An aspartate sits on a loop just past a helix in the KHA domain of GORK, a potassium channel from Arabidopsis thaliana. That loop and its surroundings are the site addressed here by an antibody Fv. Nothing below comes from an experiment: structures and outcomes alike are computed.

Target sequence: KCTVFPFHPQEAKEERSRKHGVVVWIPSNLEKLIVTAAKELGLSDGASFVLLSEDQGRITDIDMISDGHKLYMISDTTDQT

Starting Fv: VH: QVQLVQSGAEVKKPGASVKVSCKASGYSSTSYAIHWVRQAPGQGLEWVGWIHILYGVEFYAQKFRGRVTMTRDTSISTAYMELSRLRSDDTAVYYCARLNLKLSRTAFAYWGRGTLVTVSS VL: QAVLTQPPSVSGAPGQRVTISCTGSSSNIGGGKDVHWYQQLPGTAPKLLIYGNNRRPSGVPDRFSGSKSGTSASLAITGLQAEDEADYYCQSSGDRDNPTVFGGGTQLTVL

Structure prediction before any mutation:
């Protein structure tokens, strides 16, 4: 399991306290994790998101994610289709 | 160019179910969601939910939970919306729609022409 | 469920300016959520008219504009033309149970 938060890890502590994360099972595919987390957070489904670690490292592979990991899902401003 | 092609009109009796399809074409990716929006005659737009074509993850508006089921066939880029236990007030045009992420993460840039579902005794 | 309130109808003569309001709450429009607008001509599917509060997609004339302030958004149409006679809907985010919400719609009549 991992926890996915809908904010940047550098977001102010006051803003972080207003937004809750969701706990999700770690699937075999990174994009599936993103789509599932978007569902659980009540976000638009197909939006382009990226996952960051606490130290702002971009998560690019599902195998980078460990049990109990805290991840931060933010909008990818890069326009990709 | 992106096109959303929907199945034809349906006439149903109260208590029945209806399944509407929406085939996406004009692009090669299946990594997107199809949203469903309905419009009763003379009424406004009402969001029903979404389903992700590639992964099959779905999300339904609270009003429709328990009556709507969304499925997809990734191999033909087609989403389906099934509504059960139909009532006369389910009479509506059912649109499928998709985001254009170049514009917005929440704005529907592409729309199907709609499928009229008529529920009458 | 979150509600976006629009006037049921507005009217104007050709060449005039009309506005259509979309009033929400602190949980949507007032909470920093974007507002989008759709035009629906009779017998057709909705068409995206304004996105991100005030941006126009390619092909939408600049006489259409949008704005947002506080808990309300506004669509303005200047130089009103007969072809603008349509229904107009605003859309914004709702809550976790209903993340997408439309306004009730506004019928624009061109006199």
């Amino acid at each position: 399991k991992c926890t996915v938060f809908p904010f940047h890890p550098q977001e102010a502590k006051e803003e972080r306290s207003r937004k809750h994360g969701v706990v999700v099972w770690i699937p075999s595919n990174l994009e599936k994790l993103i789509v599932t987390a978007a569902k659980e957070l009540g976000l638009s489904d197909g939006a382009s998101f990226v996952l960051l670690s606490e130290d702002q490292g971009r998560i690019t592979d599902i195998d980078m994610i460990s049990d109990g990991h805290k991840l931060y899902m933010i909008s990818d401003t890069t326009d990709q289709t | 160019q992106v096109q959303l092609v929907q199945s034809g009109a349906e006439v149903k009796k109260p208590g029945a179910s209806v399944k509407v399809s929406c085939k996406a074409s004009g692009y090669s990716s299946t990594s997107y969601a199809i949203h469903w929006v309905r419009q009763a005659p003379g009424q406004g737009l009402e969001w029903v939910g979404w389903i992700h074509i590639l992964y099959g993850v779905e999300f339904y508006a609270q009003k429709f939970r328990g009556r709507v089921t969304m499925t997809r066939d990734t191999s033909i880029s087609t989403a389906y919306m099934e509504l059960s236990r139909l009532r006369s007030d389910d009479t509506a045009v059912y649109y499928c729609a998709r985001l254009n992420l170049k514009l917005s993460r929440t704005a529907f840039a592409y729309w199907g022409r709609g499928t009229l579902v008529t529920v009458s005794s | 469920q979150a509600v976006l309130t629009q006037p049921p109808s507005v009217s104007g003569a050709p060449g005039q300016r009309v506005t259509i309001s979309c009033t929400g709450s602190s949980s949507n429009i007032g909470g920093g959520k974007d507002v989008h607008w759709y035009q629906q001509l009779p017998g057709t599917a909705p068409k995206l008219l304004i996105y991100g509060n005030n941006r126009r997609p390619s092909g939408v004339p600049d006489r259409f504009s949008g704005s947002k302030s506080g808990t309300s958004a506004s669509l303005a149409i200047t130089g009103l033309q007969a072809e603008d006679e349509a229904d107009y809907y605003c859309q914004s985010s709702g809550d976790r149970d209903n993340p997408t919400v439309f306004g009730g719609g506004t019928q624009l009549t061109v006199l």

Numbering runs sequentially along each chain, with no antibody scheme. Binder residues are marked HC (heavy chain) or LC (light chain); unmarked residues, like that aspartate, Asp45, are the target's. Each mutant is built on and compared with the baseline, the best design so far.

HC Arg105 touches Ala47 and Ser48 and hydrogen-bonds to Ser44, Ser75 and the Asp76 backbone. Does mutating HC arginine 105 to aspartate retain, exceed or fall short of baseline binding?

Prediction: It falls short. No reliable bound arrangement emerges, perhaps because a short acid cannot reach the same partners and is repelled by Asp76.

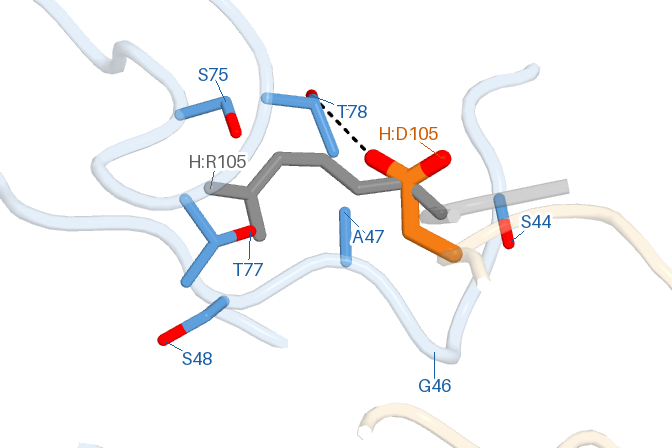
HC arginine 105 to aspartate near Ser44, Ser48 and Ser75, with the old side chain gray, the new one orange and target residues blue. Here and below, any dashes link polar atoms that lie close in one sampled model; the text follows the consensus of the predictions, so the two can differ.

HC Ser31 hydrogen-bonds to Glu31, and HC Ala33 rests against Asp45. Suppose we mutate HC serine 31 to isoleucine and HC alanine 33 to asparagine: what happens to binding?

Prediction: It probably weakens. The Fv's placement becomes uncertain. A lost hydroxyl or crowding at Asp45 could be responsible, but the mutations cannot be separated.

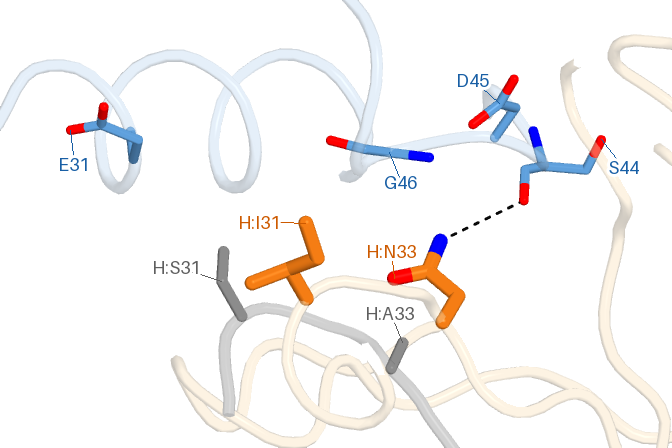
HC serine 31 to isoleucine and HC alanine 33 to asparagine, with Glu31 and Asp45.

HC Thr106 only grazes Ser44. Does HC threonine 106 to histidine improve binding, or is it a liability?

Prediction: It improves binding and joins the baseline. Histidine lies against Ser44 and hydrogen-bonds to it, while LC Arg96 gains a bond to the Leu41 backbone. The polar ring probably spans a gap that threonine leaves open.

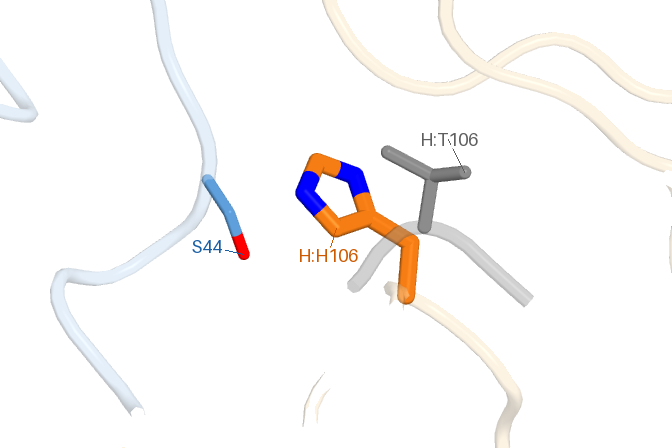
HC threonine 106 to histidine, beside Ser44.

HC Leu103 brushes Gln80. Should HC leucine 103 to isoleucine be avoided?

Prediction: Not necessarily; it's neutral, and the baseline stays. Isoleucine finds no lasting partner, and contacts elsewhere come and go. This side chain seems peripheral.

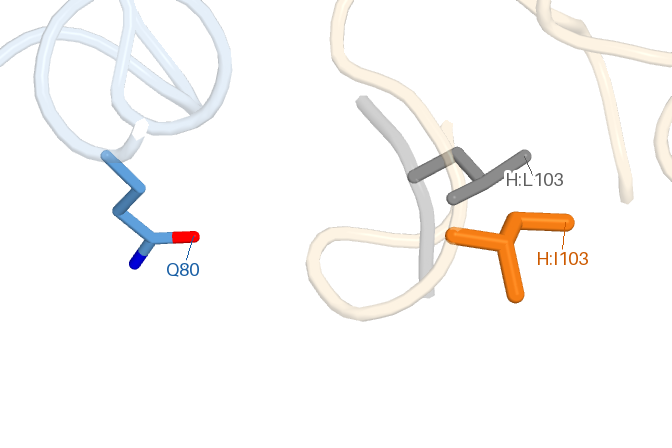
HC leucine 103 to isoleucine, beside Gln80.

HC Val57 leans on Val35 and Lys39 in the helix, while HC Leu103 skims Gln80. Does pairing HC valine 57 to methionine with HC leucine 103 to isoleucine retain, exceed or fall short of baseline binding?

Prediction: It retains it, and neither mutation is kept. The Fv sits differently, with methionine also reaching Ala38 and isoleucine holding no steady contact. The extra reach brings no evident net gain.

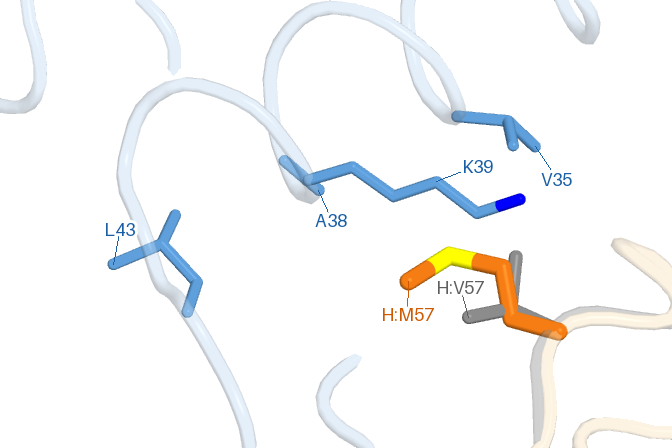
HC valine 57 to methionine near Val35, Ala38 and Lys39, with the old binder overlaid on the new pose.

HC Leu99 scarcely reaches Ser44 and Asp45, and LC Ser93 has no regular target partner. Suppose we introduce HC leucine 99 to tyrosine and LC serine 93 to glutamate: what happens?

Prediction: Binding likely improves, and both mutations are kept. Tyrosine hydrogen-bonds to Ser44 and covers Asp45 and Ala47, while HC Trp50 and HC Ser104 gain bonds to the target backbone. The glutamate makes no steady contact, so tyrosine looks the likelier contributor, though this pair cannot establish that.

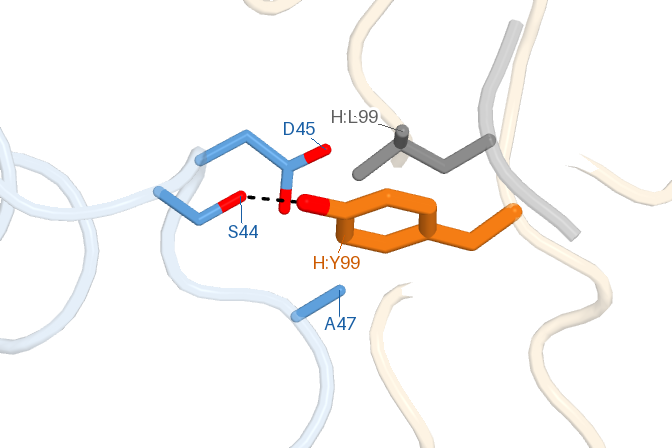
HC leucine 99 to tyrosine, with Ser44, Asp45 and Ala47.

HC Trp50 spans Val35, Ala38, Lys39, Ser44 and Asp45 and hydrogen-bonds to the Leu43 backbone; HC Leu101 grazes Ala47 and Gln80. Does combining HC tryptophan 50 to histidine with HC leucine 101 to tyrosine help, or is it a liability?

Prediction: It's a severe liability, leaving no convincing complex. A smaller ring probably cannot bridge helix and loop, although the tyrosine may share the blame.

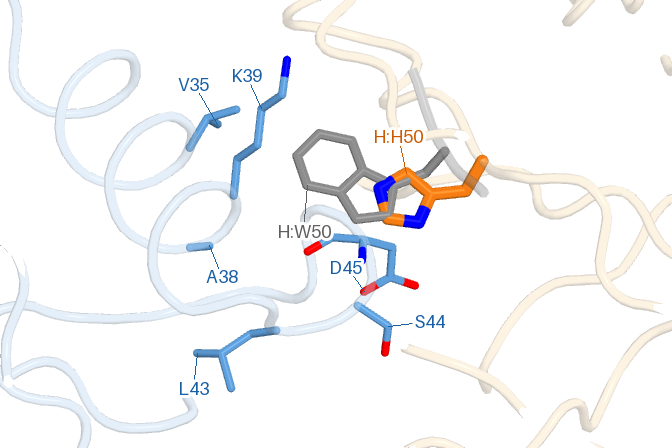
HC tryptophan 50 to histidine, with Val35, Lys39, Leu43 and Asp45.

HC His106 now hydrogen-bonds to the Ala47 backbone and touches Phe49. Should the reversion, HC histidine 106 to threonine, be avoided?

Prediction: Yes, binding drops. Threonine manages only a glancing contact with Ser44, apparently too short to reach histidine's partners.

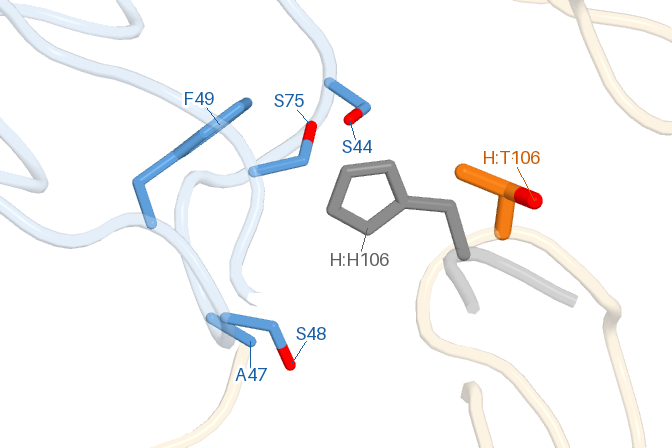
HC histidine 106 to threonine, with Ser44, Ala47 and Phe49.

HC Trp50 still stretches from Val35 on the helix to Asp45 on the loop. Does HC tryptophan 50 to lysine retain, exceed or fall short of baseline binding?

Prediction: It falls far short, with no dependable placement. A positive charge might seem to suit Asp45, but a thin, flexible chain probably cannot replace the broad indole surface.

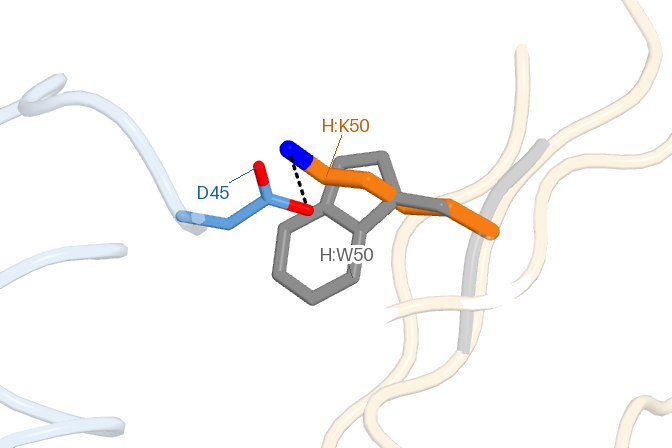
HC tryptophan 50 to lysine and Asp45, with the old binder overlaid on the new pose.

HC Ser104 hydrogen-bonds to the Thr78 backbone. Suppose we mutate HC serine 104 to arginine: how does binding respond?

Prediction: It likely improves, and this mutant becomes the baseline. Arginine keeps that bond, lies along Thr78 and forms a salt bridge with Asp76, while HC His106 regains its bond to Ser44. Length, charge or both could explain the gain.

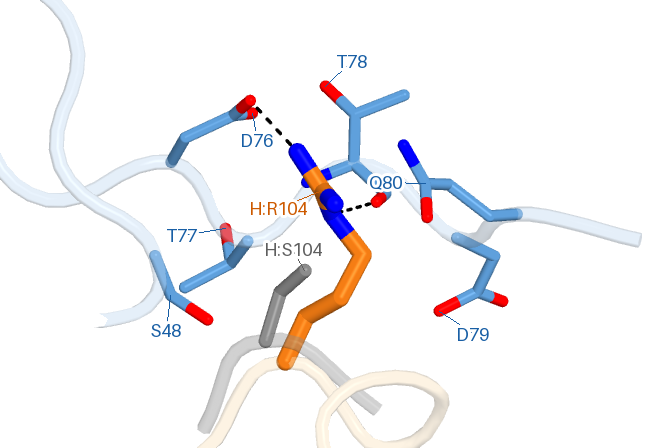
HC serine 104 to arginine, with Asp76 and Thr78.

HC Arg104 now holds both Asp76 and Thr78. Does HC arginine 104 to glutamine improve binding, or is it a liability?

Prediction: Neither; it's neutral, so arginine stays. Glutamine hydrogen-bonds to the backbones of both residues without a salt bridge. That suggests reach and hydrogen bonding matter more here than charge.

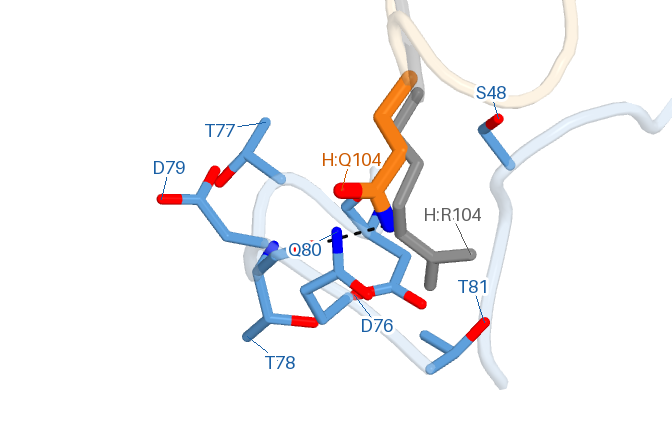
HC arginine 104 to glutamine, with Asp76 and Thr78.

HC Phe59 rests on Lys39 and Gly42, and HC Arg105 now touches Thr77 and bonds to its backbone. Should HC phenylalanine 59 to threonine plus HC arginine 105 to tyrosine be avoided?

Prediction: Yes, binding drops. Threonine hardly reaches Lys39, while tyrosine touches Thr77 and bonds to the Thr78 backbone. HC Trp50 and LC Pro99 lose contacts with Leu43, but the contacts do not settle which mutation is costly.

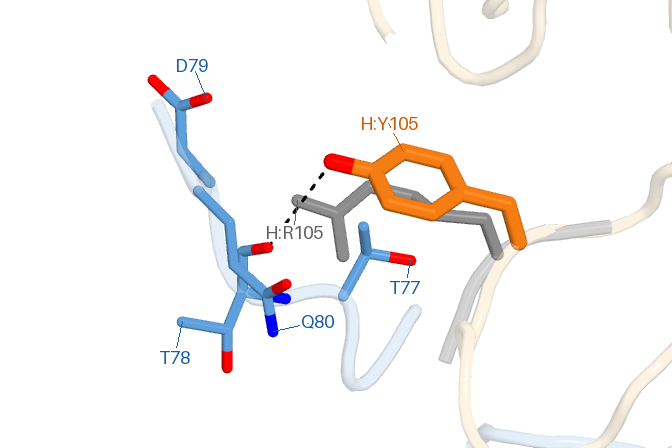
HC arginine 105 to tyrosine, with Thr77 and Thr78.

HC Val57 still sits against Val35 and Lys39. Does HC valine 57 to methionine, on its own, retain, exceed or fall short of baseline binding?

Prediction: It retains it, and valine stays. Methionine adds Lys32 and Thr36, but other side chains lose packing against Lys39, Ser44 and Ala47, plausibly cancelling the benefit.

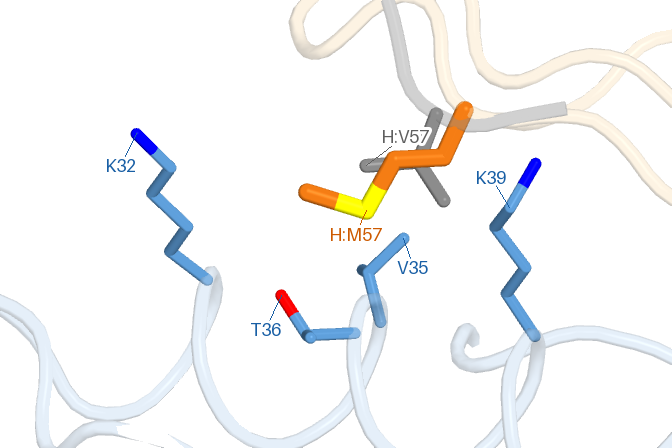
HC valine 57 to methionine, with Lys32, Val35, Thr36 and Lys39.

HC His106 currently bonds to Ser44 and the Ala47 backbone and touches Phe49. Suppose HC histidine 106 to threonine is made on this newer baseline: what happens?

Prediction: Binding probably weakens. Threonine merely skims Ser44 and Ser48. Seeing the loss in another background strengthens the case that the ring's reach matters.

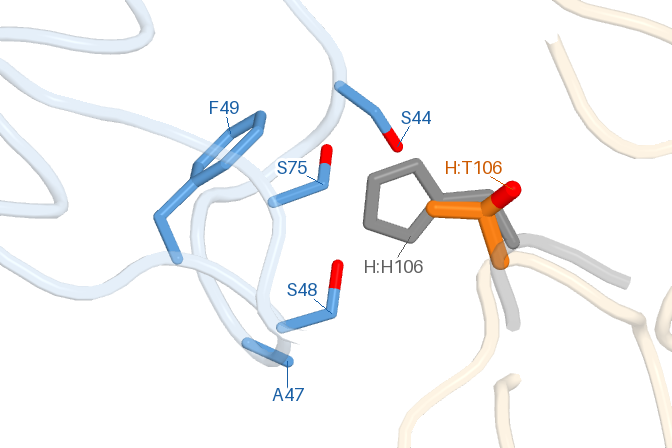
HC histidine 106 to threonine, with Ser44, Ala47, Ser48 and Phe49.

HC Phe59 covers Lys39 and Gly42. Is HC phenylalanine 59 to aspartate an improvement or a liability?

Prediction: Neither, and the baseline stands. Aspartate touches Lys39 without forming a salt bridge. Contacts with Leu43 are lost, but new hydrogen bonds, including one from LC Glu93 to Ser44, may compensate.

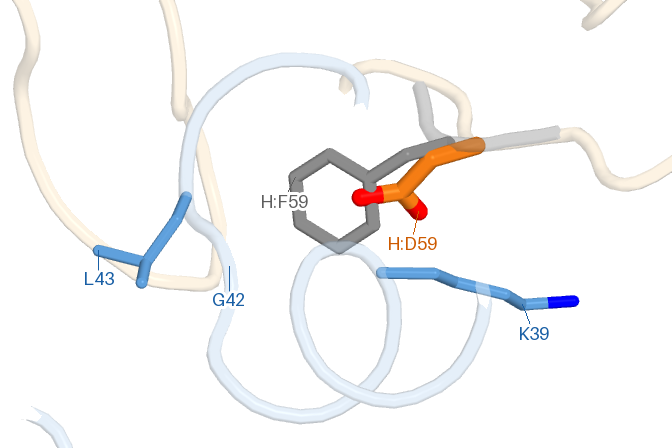
HC phenylalanine 59 to aspartate, with Lys39, Gly42 and Leu43.

HC Tyr99 lies over Ser44, Asp45 and Ala47, while HC Arg104 engages Asp76 and Thr78. Should HC tyrosine 99 to aspartate together with HC arginine 104 to serine be avoided?

Prediction: Yes, binding drops sharply. The new aspartate sits close to Asp45, and serine has no lasting contact. Repulsion between the acids probably compounds the loss of arginine's reach.

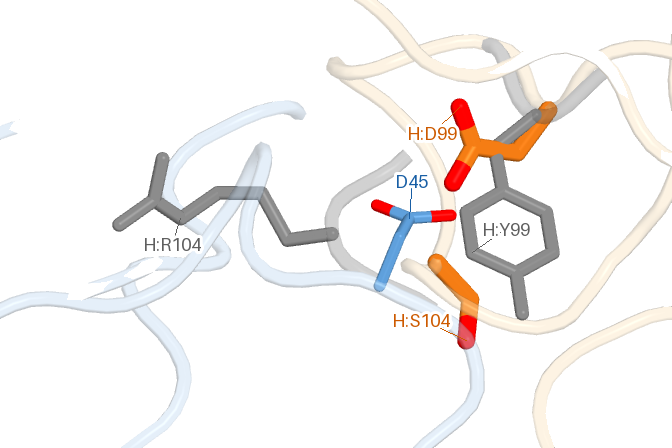
HC tyrosine 99 to aspartate and HC arginine 104 to serine, with Asp45 and the old binder overlaid on the new pose.

HC Phe59 remains in contact with Lys39 and Gly42. Does HC phenylalanine 59 to leucine retain, exceed or fall short of baseline binding?

Prediction: It retains it, though the mutation is not kept. Leucine touches only Gly42, so an aromatic ring appears optional here.

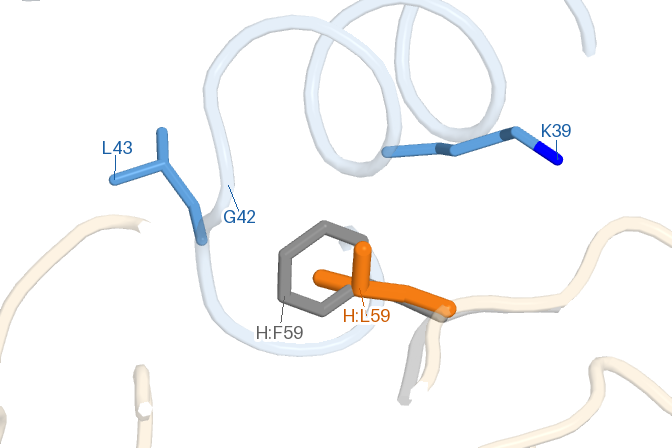
HC phenylalanine 59 to leucine, with Lys39, Gly42 and Leu43.

HC Tyr99 presses against Ser44, Asp45 and Ala47. Suppose the only mutation is HC tyrosine 99 to asparagine: what happens to binding?

Prediction: It probably weakens. Asparagine hydrogen-bonds to Asp45, but HC His35 loses its own bond to that residue, HC Ala33 loses its packing there, and HC Arg104 loses its salt bridge. The new bond seems poor payment for the ring and those neighboring contacts.

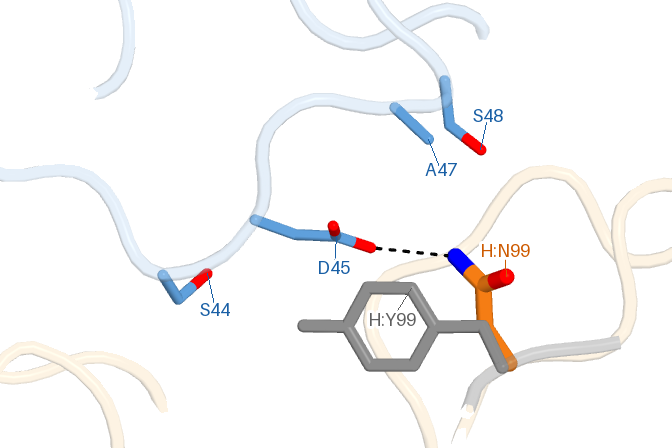
HC tyrosine 99 to asparagine, with Ser44, Asp45 and Ala47.

HC Val57 nestles against Val35 and Lys39. Does HC valine 57 to aspartate improve binding, or is it a liability?

Prediction: It's a major liability, and no trustworthy complex emerges. Despite the nearby lysine, this patch probably needs a nonpolar partner, since burying a carboxylate against Val35 means stripping away its water.

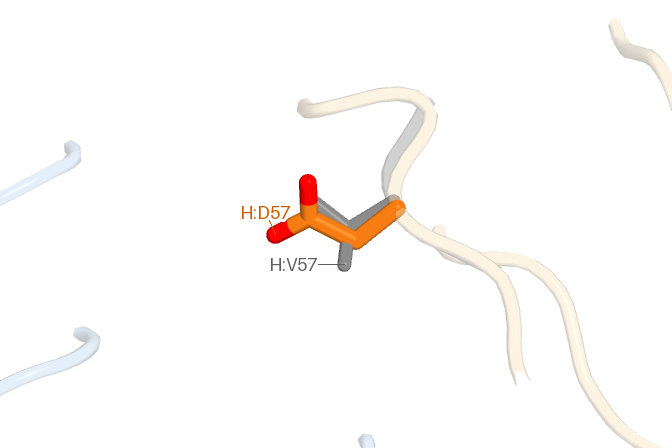
HC valine 57 to aspartate, with the old binder overlaid on the new pose.

The best design overall carries HC leucine 99 to tyrosine, HC serine 104 to arginine, HC threonine 106 to histidine and LC serine 93 to glutamate. It is predicted to bind far better than the starting Fv, with moderate confidence in the modelled interface.

Final Fv: VH: QVQLVQSGAEVKKPGASVKVSCKASGYSSTSYAIHWVRQAPGQGLEWVGWIHILYGVEFYAQKFRGRVTMTRDTSISTAYMELSRLRSDDTAVYYCARYNLKLRRHAFAYWGRGTLVTVSS VL: QAVLTQPPSVSGAPGQRVTISCTGSSSNIGGGKDVHWYQQLPGTAPKLLIYGNNRRPSGVPDRFSGSKSGTSASLAITGLQAEDEADYYCQSEGDRDNPTVFGGGTQLTVL

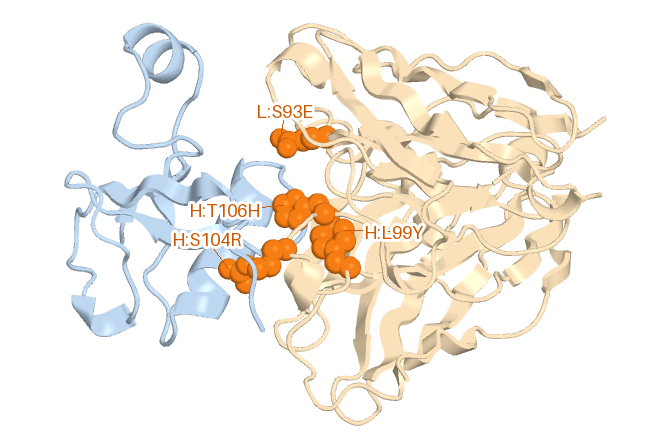
The whole final complex, with the target pale blue, the binder pale orange and side chains that differ from the start as orange spheres.

So what does this target want? Along the helix, the predictions favor tryptophan at HC 50, bridging to the Asp45 loop, and a nonpolar valine or methionine at HC 57. Polar contacts flank them, from HC Ser31 and HC Tyr55 to Glu31 and from HC Glu58 to Lys39, though none was tested alone. On the loop, where HC His35 bonds to Asp45, they favor polar rings: tyrosine at HC 99 and histidine at HC 106. Toward Asp76 and Thr78, they favor a long hydrogen-bond donor at HC 104, either arginine or glutamine, with arginine retained at HC 105.

There is predicted room for leucine or aspartate at HC 59 and for isoleucine at HC 103. The predictions argue against shrinking or removing the rings at HC 50, 99 and 106, and against aspartate at HC 57, at HC 105 and probably at HC 99, where it faces the target's own Asp45.